Scientist: The target is transcription elongation factor GreA from Bacillus licheniformis: MAQEKVFPMTETGKKKLEEELEYLKTVKRKEVVERIKVARSFGDLSENSEYDSAKEEQAFVEGRITTLDNMIRNAKIIEDDGANSDIVSLGKTVTFTELPDGEEESYTIVGSAEADPFEGKISNDSPIAKSLLGKQVGDEVTVQTPGGEMLVKIVKIS

The starting minibinder is: SPRERARRIMRVMEELGFSEDQKAFLRRALEAEPGISVDKLMRLMALFAPGLDPEAFRALERRVYELQ

This is the structural model for those sequences.
Amino acid sequence: MAQEKVFPMTETGKKKLEEELEYLKTVKRKEVVERIKVARSFGDLSENSEYDSAKEEQAFVEGRITTLDNMIRNAKIIEDDGANSDIVSLGKTVTFTELPDGEEESYTIVGSAEADPFEGKISNDSPIAKSLLGKQVGDEVTVQTPGGEMLVKIVKIS
Amino acid sequence: SPRERARRIMRVMEELGFSEDQKAFLRRALEAEPGISVDKLMRLMALFAPGLDPEAFRALERRVYELQ
Repeated sequence: MAQEKVFPMTETGKKKLEEELEYLKTVKRKEVVERIKVARSFGDLSENSEYDSAKEEQAFVEGRITTLDNMIRNAKIIEDDGANSDIVSLGKTVTFTELPDGEEESYTIVGSAEADPFEGKISNDSPIAKSLLGKQVGDEVTVQTPGGEMLVKIVKIS
Repeated sequence: SPRERARRIMRVMEELGFSEDQKAFLRRALEAEPGISVDKLMRLMALFAPGLDPEAFRALERRVYELQ
């Protein structure tokens, strides 16, 4: 019997995934179907980069639904450490600056299924999160990225 | 057009053999900021996208700059 994969996450993280799943199933899936219908209504497939784009989005939406459903079914809830921890850990928001002159950036470290850097959530297995986990305020941390090394300073953990 | 740019970039990712998760990340970035600069896009990939090896990253960077 194959062992199912377990997905660690916080209660808040699981709730967010459930909300995304519901949105995809009740809203986005229908929008993409309509987008495909509209693209086909122009008739001539030779002008149909919109049809191709819509089909790609459909595949993405359906794949995301399958992934979210699996992660939610196999979620393992991990309790938060509390707001007063002085170390970078799952569920915490870390504020850092790229040295020597970067602006402050803040991200909440989450499980890979919840990650969306454009909403301020970074995966715990991202290069930046892997380098920052376990560190504390004031640390200057060398981040190993595929593009090279980057030095950052942790300004705040909340 | 931003949509055609995104389509070309996603094609490059397919040609270079990136995973579905890696493609989803880049697609999200292009959706969130359709006019995102290549410099910013590659920085987001370097810091936040899991599982990129340096050769794949450099190949993507070169190909995406060539699309400009």

All structures and outcomes here come from computation, and no affinity is measured.

The first round changes the binder by R3E+A24W+R28Y. On the target, R3 pairs with E50 but sits near positive R35, A24 rests on F60, and R28 pairs with D116 and touches F118. What happens?

Colleague: Computed binding goes down, so the start remains the working design. E3 has no lasting contact, W24 meets target R64, and Y28 keeps target F118 while hydrogen-bonding to D116. Losing the original salt bridges may outweigh new ones from binder R7 and R11 to target E56.

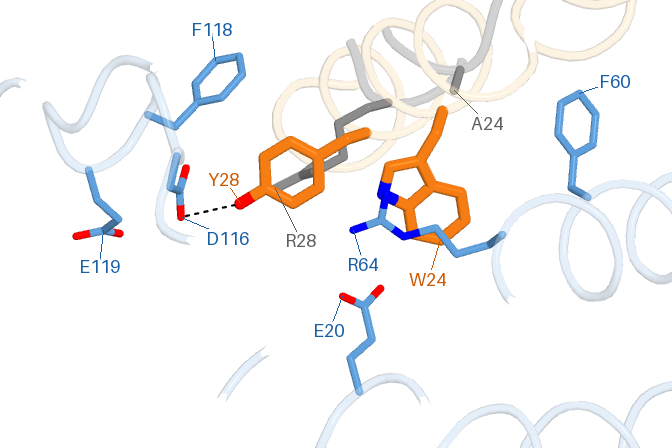
R28Y and A24W with target F60, R64, D116 and F118; old side chains are gray, new ones orange and target residues blue. Dashes in these pictures mark polar contacts in a single prediction; the text counts only contacts that most of the models share.

Scientist: What about A29L+P50T+L52E? The old residues lie against target F118, D125 and P146, respectively.

Colleague: This is predicted to impair binding greatly and is dropped. T50 and E52 keep their partners, but L29 shifts to target P117. Binder L44 loses target F118, and binder F48 loses P117, so the larger leucine may crowd that hydrophobic patch.

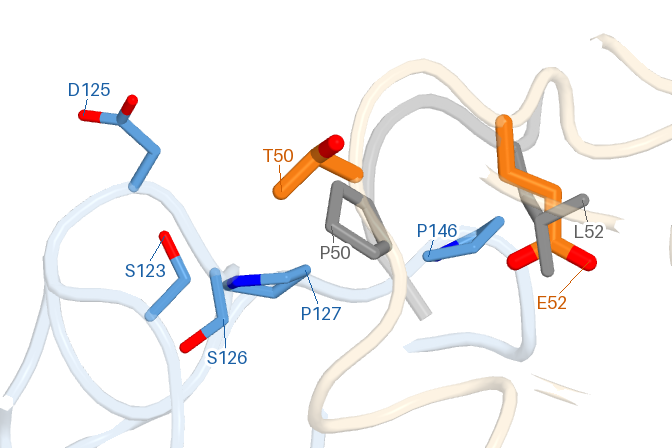
P50T and L52E with target D125, S126 and P146.

Scientist: E15D+E20R+K23R changes residues with no stable hold on the target. Does it matter?

Colleague: Computed binding goes up slightly, and this becomes the working design. R20 just grazes target A59, while D15 and R23 stay unengaged. Extra positive charge may suit this acidic target, but the contacts explain little.

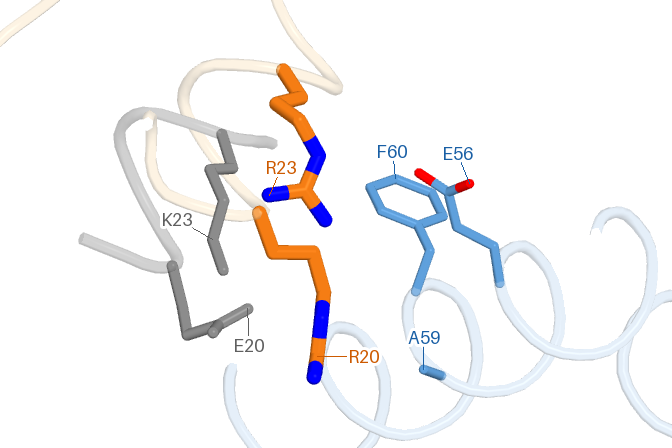
E20R and K23R with target E56, A59 and F60.

Scientist: And E14R+L52V+D53S? E14 sits near the similarly charged target E56, while L52 leans on target P146 and D53 brushes it.

Colleague: By the model, this is slightly more likely to bind, so all three join the working design. V52 still meets P146, S53 brushes it, and R14 has no steady partner. Relief of charge repulsion is a plausible reason, though no substitution is isolated.

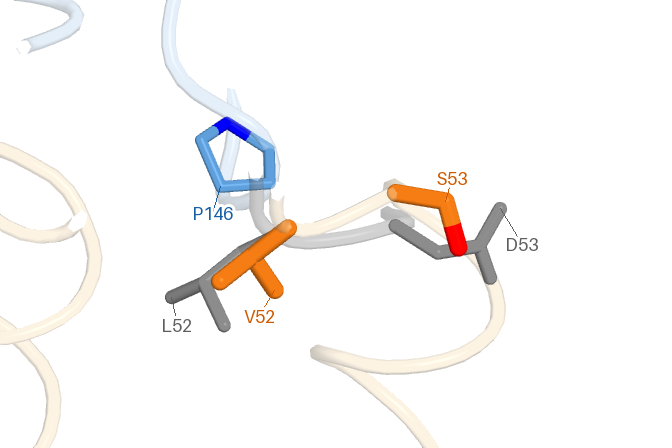
L52V and D53S with target P146.

Scientist: Next is A32V+L44A+A49E. A32 and L44 both touch target F118, and A49 skims target P127.

Colleague: The set is predicted to improve binding and is carried forward. V32 stays on F118, A44 lets go, and E49 still skims P127. Binder R28 gains a salt bridge to target E119. Redistributing bulk around F118 may seat the binder's second helix better.

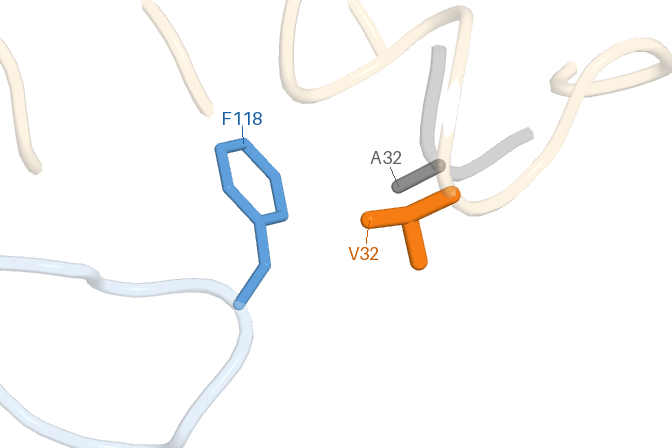
A32V with target F118.

Scientist: How does R43Y+P50K+V52I fare? R43 forms salt bridges with target E98 and E105 and touches M150; P50 and V52 rest on target D125 and P146.

Colleague: Computed binding goes down, and the working design stands. Y43 keeps M150 and hydrogen-bonds to E105, K50 pairs with D125, and I52 keeps P146. Neutral tyrosine cannot balance the two glutamates, which may cost more than the new salt bridges here and in the binder's first helix return.

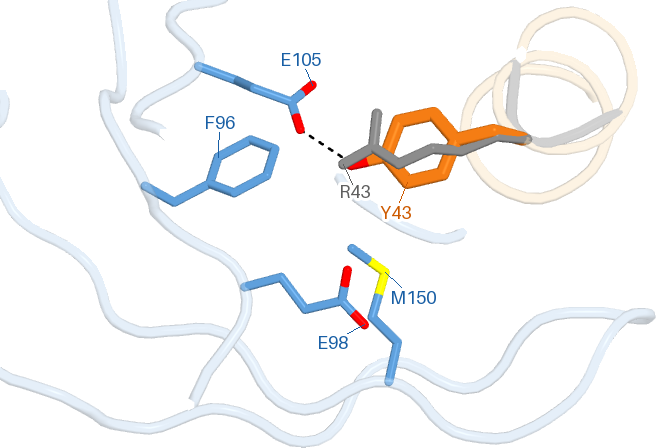
R43Y with target E98, E105 and M150, the old binder overlaid on the new pose.

Scientist: In P50W+S53M+P54F, P50 starts against target D125, while S53 and P54 only graze target P146. What follows?

Colleague: The variant is far less likely to bind, by the model, and is set aside. It has no reliable placement, so its contacts are unknown. Replacing two rigid prolines with bulky aromatics could disturb the loop and the start of the fourth helix.

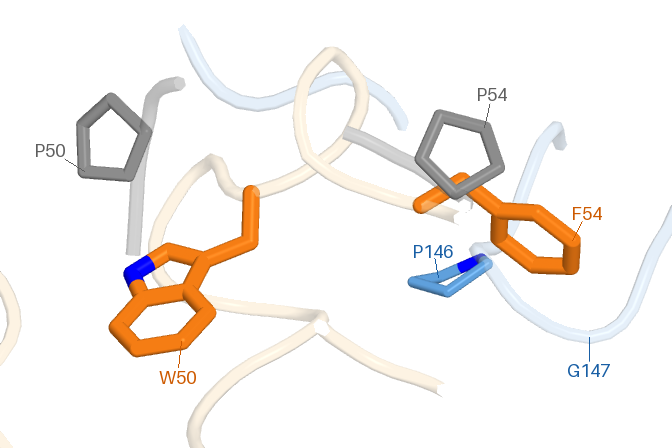
P54F and P50W with target P146 and G147, the old binder overlaid on the new pose.

Scientist: What of D15E+F18Q+L41I? None of these residues consistently touches the target.

Colleague: It is predicted to impair binding and is not kept. The new residues also stay off the target, yet binder F25 loses target P117 and binder R43 loses target M150. The effect may be indirect, through altered packing inside the binder.

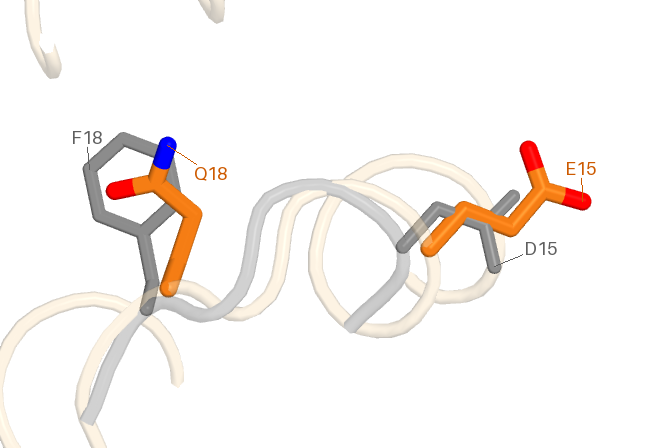
D15E and F18Q, the old binder overlaid on the new pose, with no target residue close enough to draw.

Scientist: Take F25I+R28N+L47M. F25 covers target P117 and F118. R28 touches F118 too and pairs with target D116 and E119. L47 contacts target I128 and M150, with a backbone hydrogen bond to I128.

Colleague: Computed binding goes down sharply, leaving the working design unchanged. M47 keeps leucine's contacts and adds target F96. However, I25 holds only P117, N28 forms no salt bridges, and binder V32 loses F118. The shorter side chains probably leave that ring poorly covered.

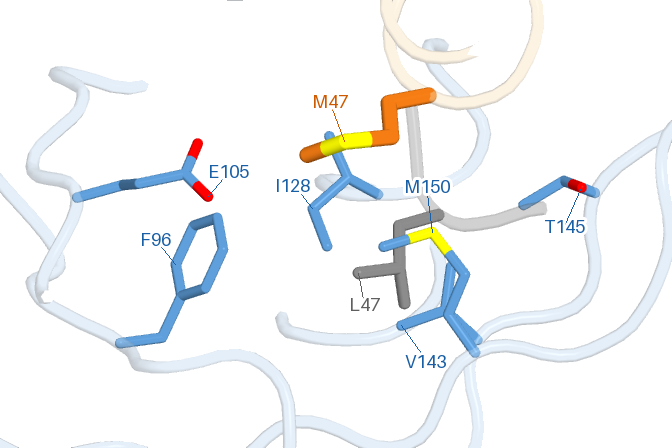
L47M with target F96, I128 and M150.

Scientist: And L47Q+P54F+F57N? L47 sits on target I128 and M150, P54 grazes target P146, and F57 lies across target P146 and G147.

Colleague: These are predicted to impair binding severely and are discarded. No trustworthy arrangement emerges. Polar amides are probably poor replacements for two hydrophobic contacts, although the lost proline could contribute.

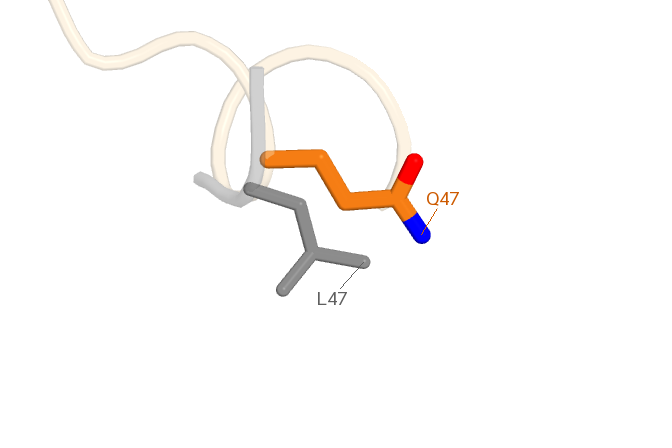
L47Q, the old binder overlaid on the new pose, with no target residue close enough to draw.

Scientist: What does R28N+R43Y+P54F do? R28 pairs with target D116 and E119, R43 pairs with target E98 and E105, and P54 brushes target P146.

Colleague: The model makes it much less likely to bind, so the working design stays. The complex is too uncertain to read. Removing both arginines plausibly weakens attraction to both acidic patches, but P54F again clouds the cause.

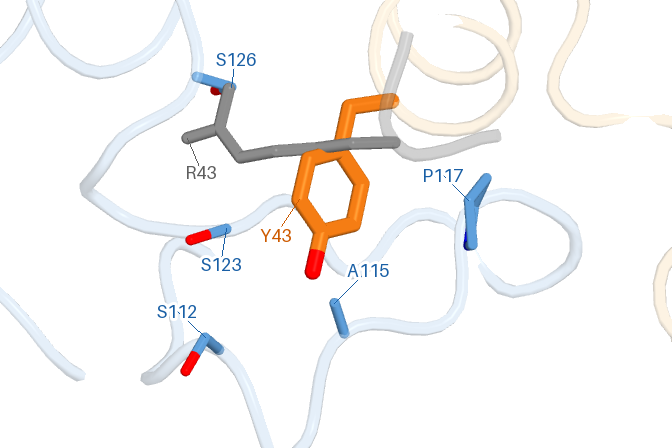
R43Y with target P117, S123 and S126, the old binder overlaid on the new pose.

Scientist: Consider A29I+F48Y+F57Y. A29 touches target F118, F48 nestles among target Y107, P117, I122 and I128, and F57 covers target P146 and G147.

Colleague: Computed binding goes down steeply, and none is retained. I29 and Y57 keep their partners, while Y48 hydrogen-bonds to Y107 but loses P117. Binder F25, R28 and R43 lose target F118, E119 and M150, respectively. Extra bulk at 29, or a hydroxyl in a largely nonpolar pocket, may displace the binder.

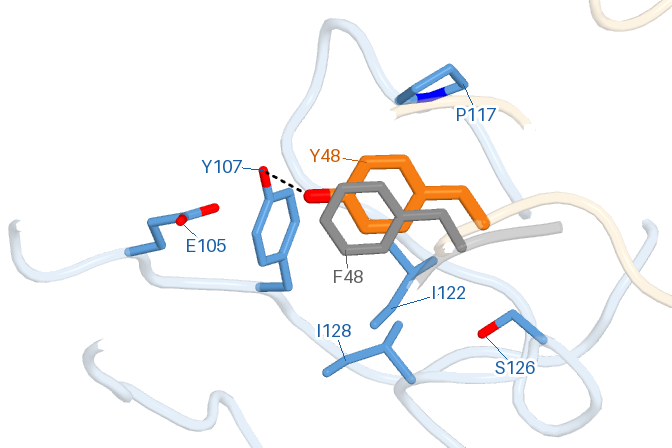
F48Y with target Y107, P117, I122 and I128.

Scientist: How about R20E+D39A+M45F? In the working design, none of the three has a steady target partner.

Colleague: Computed binding is about level, and the working design is kept. The replacements find no partners either, though binder A46 settles against target P146. This suggests that positive charge at 20 is not essential.

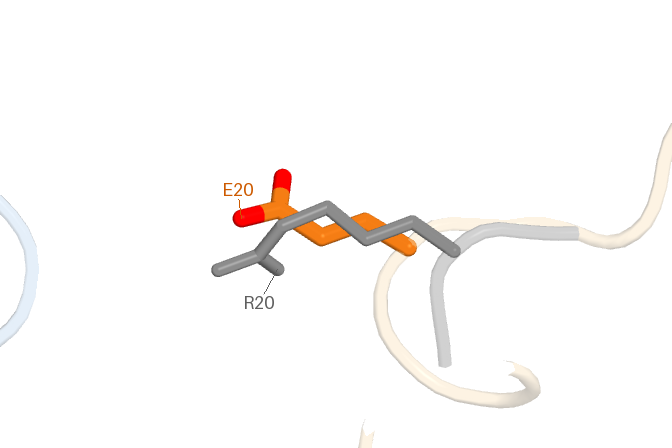
R20E, with no target residue close enough to draw.

Scientist: Then comes A46M+S53E+F57N. A46 lightly touches target P127, T145, P146 and G147. S53 grazes that P146, and F57 rests on it and G147.

Colleague: This is far less likely to bind, by the model, and is dropped. Without a dependable structure, I can only infer that methionine crowds a tight space or that asparagine cannot replace the aromatic surface.

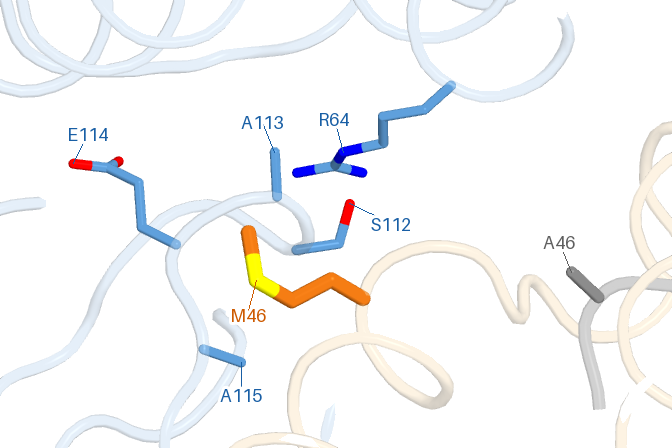
A46M with target R64, S112 and E114, the old binder overlaid on the new pose.

Scientist: What happens with P2L+D39A+A56S, in the first, third and fourth helices? All three lack lasting target contacts.

Colleague: Predicted binding hardly changes, so they are not adopted. The new residues remain unengaged, which suggests tolerant positions.

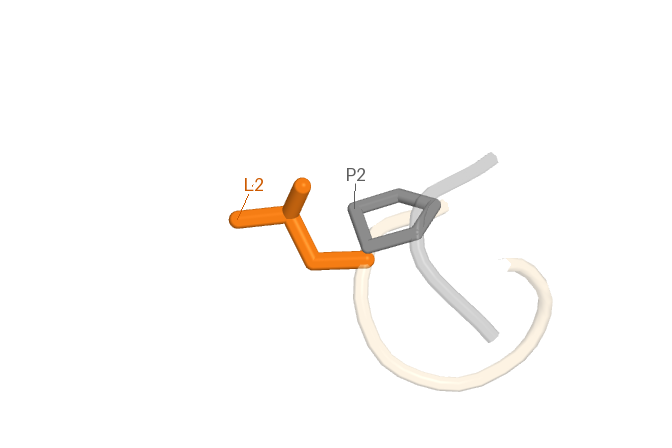
P2L, with no target residue close enough to draw.

Scientist: And I9Y+A44L+E49Q? I9 and A44 have no steady contact, and E49 skims target P127.

Colleague: It is about as likely to bind, by the model, and the working design holds. L44 regains target F118, Y9 stays unengaged, and Q49 skims P127. This hints that A32V mattered most in the fifth round, without isolating it.

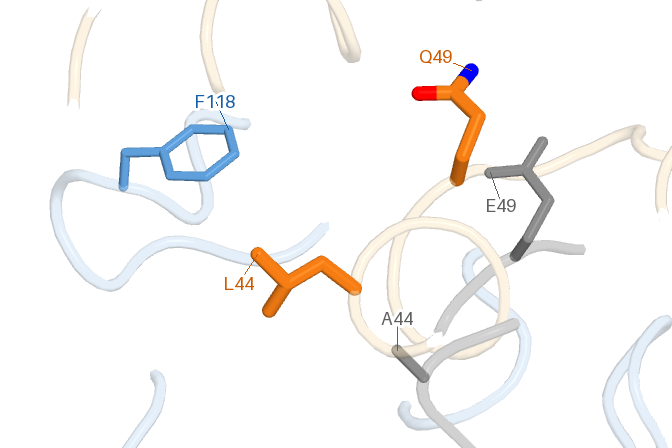
A44L and E49Q with target F118.

Scientist: What about R28Y+V52S+F57I? R28 engages target D116, F118 and E119, V52 touches target P146, and F57 covers target P146 and G147.

Colleague: The combination is predicted to impair binding greatly and is left behind. The binder's position becomes uncertain. Losing arginine's charge while shrinking the hydrophobic cover over P146 may weaken two separate anchors.

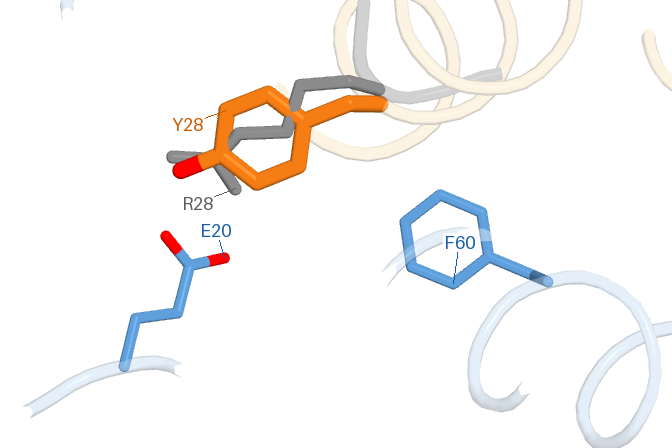
R28Y with target E20 and F60, the old binder overlaid on the new pose.

Scientist: Which design is best overall?

Colleague: The working design from the fifth round, carrying E14R+E15D+E20R+K23R+A32V+L44A+A49E+L52V+D53S. By the model, it is far more likely to bind than the start, and its interface is confidently predicted. Its sequence is: SPRERARRIMRVMRDLGFSRDQRAFLRRALEVEPGISVDKLMRAMALFEPGVSPEAFRALERRVYELQ

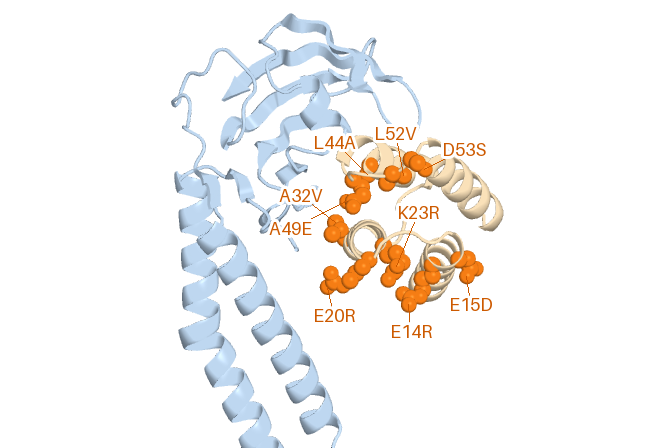
The final complex, with the target pale blue, the binder pale orange and side chains that differ from the start as orange spheres.

Scientist: So what does this target want from a binder?

Colleague: The predictions favor a hydrophobic center flanked by arginines. Binder F25, a small A29 and V32 surround target F118. Binder F48 fills the pocket of target Y107, P117, I122 and I128, while binder L47 adds nonpolar contact and a backbone hydrogen bond at I128. Binder R28 pairs with target D116 and E119, and binder R43 with target E98 and E105. Binder P50 meets target D125, and nonpolar V52 and aromatic F57 cover target P146.

The predictions disfavor neutralizing those arginines, enlarging A29, making the hydrophobic anchors polar, or replacing binder F57, P50 or P54. Even changes away from the interface can cost contacts. Because the substitutions come in groups, each preference at a single position remains an inference.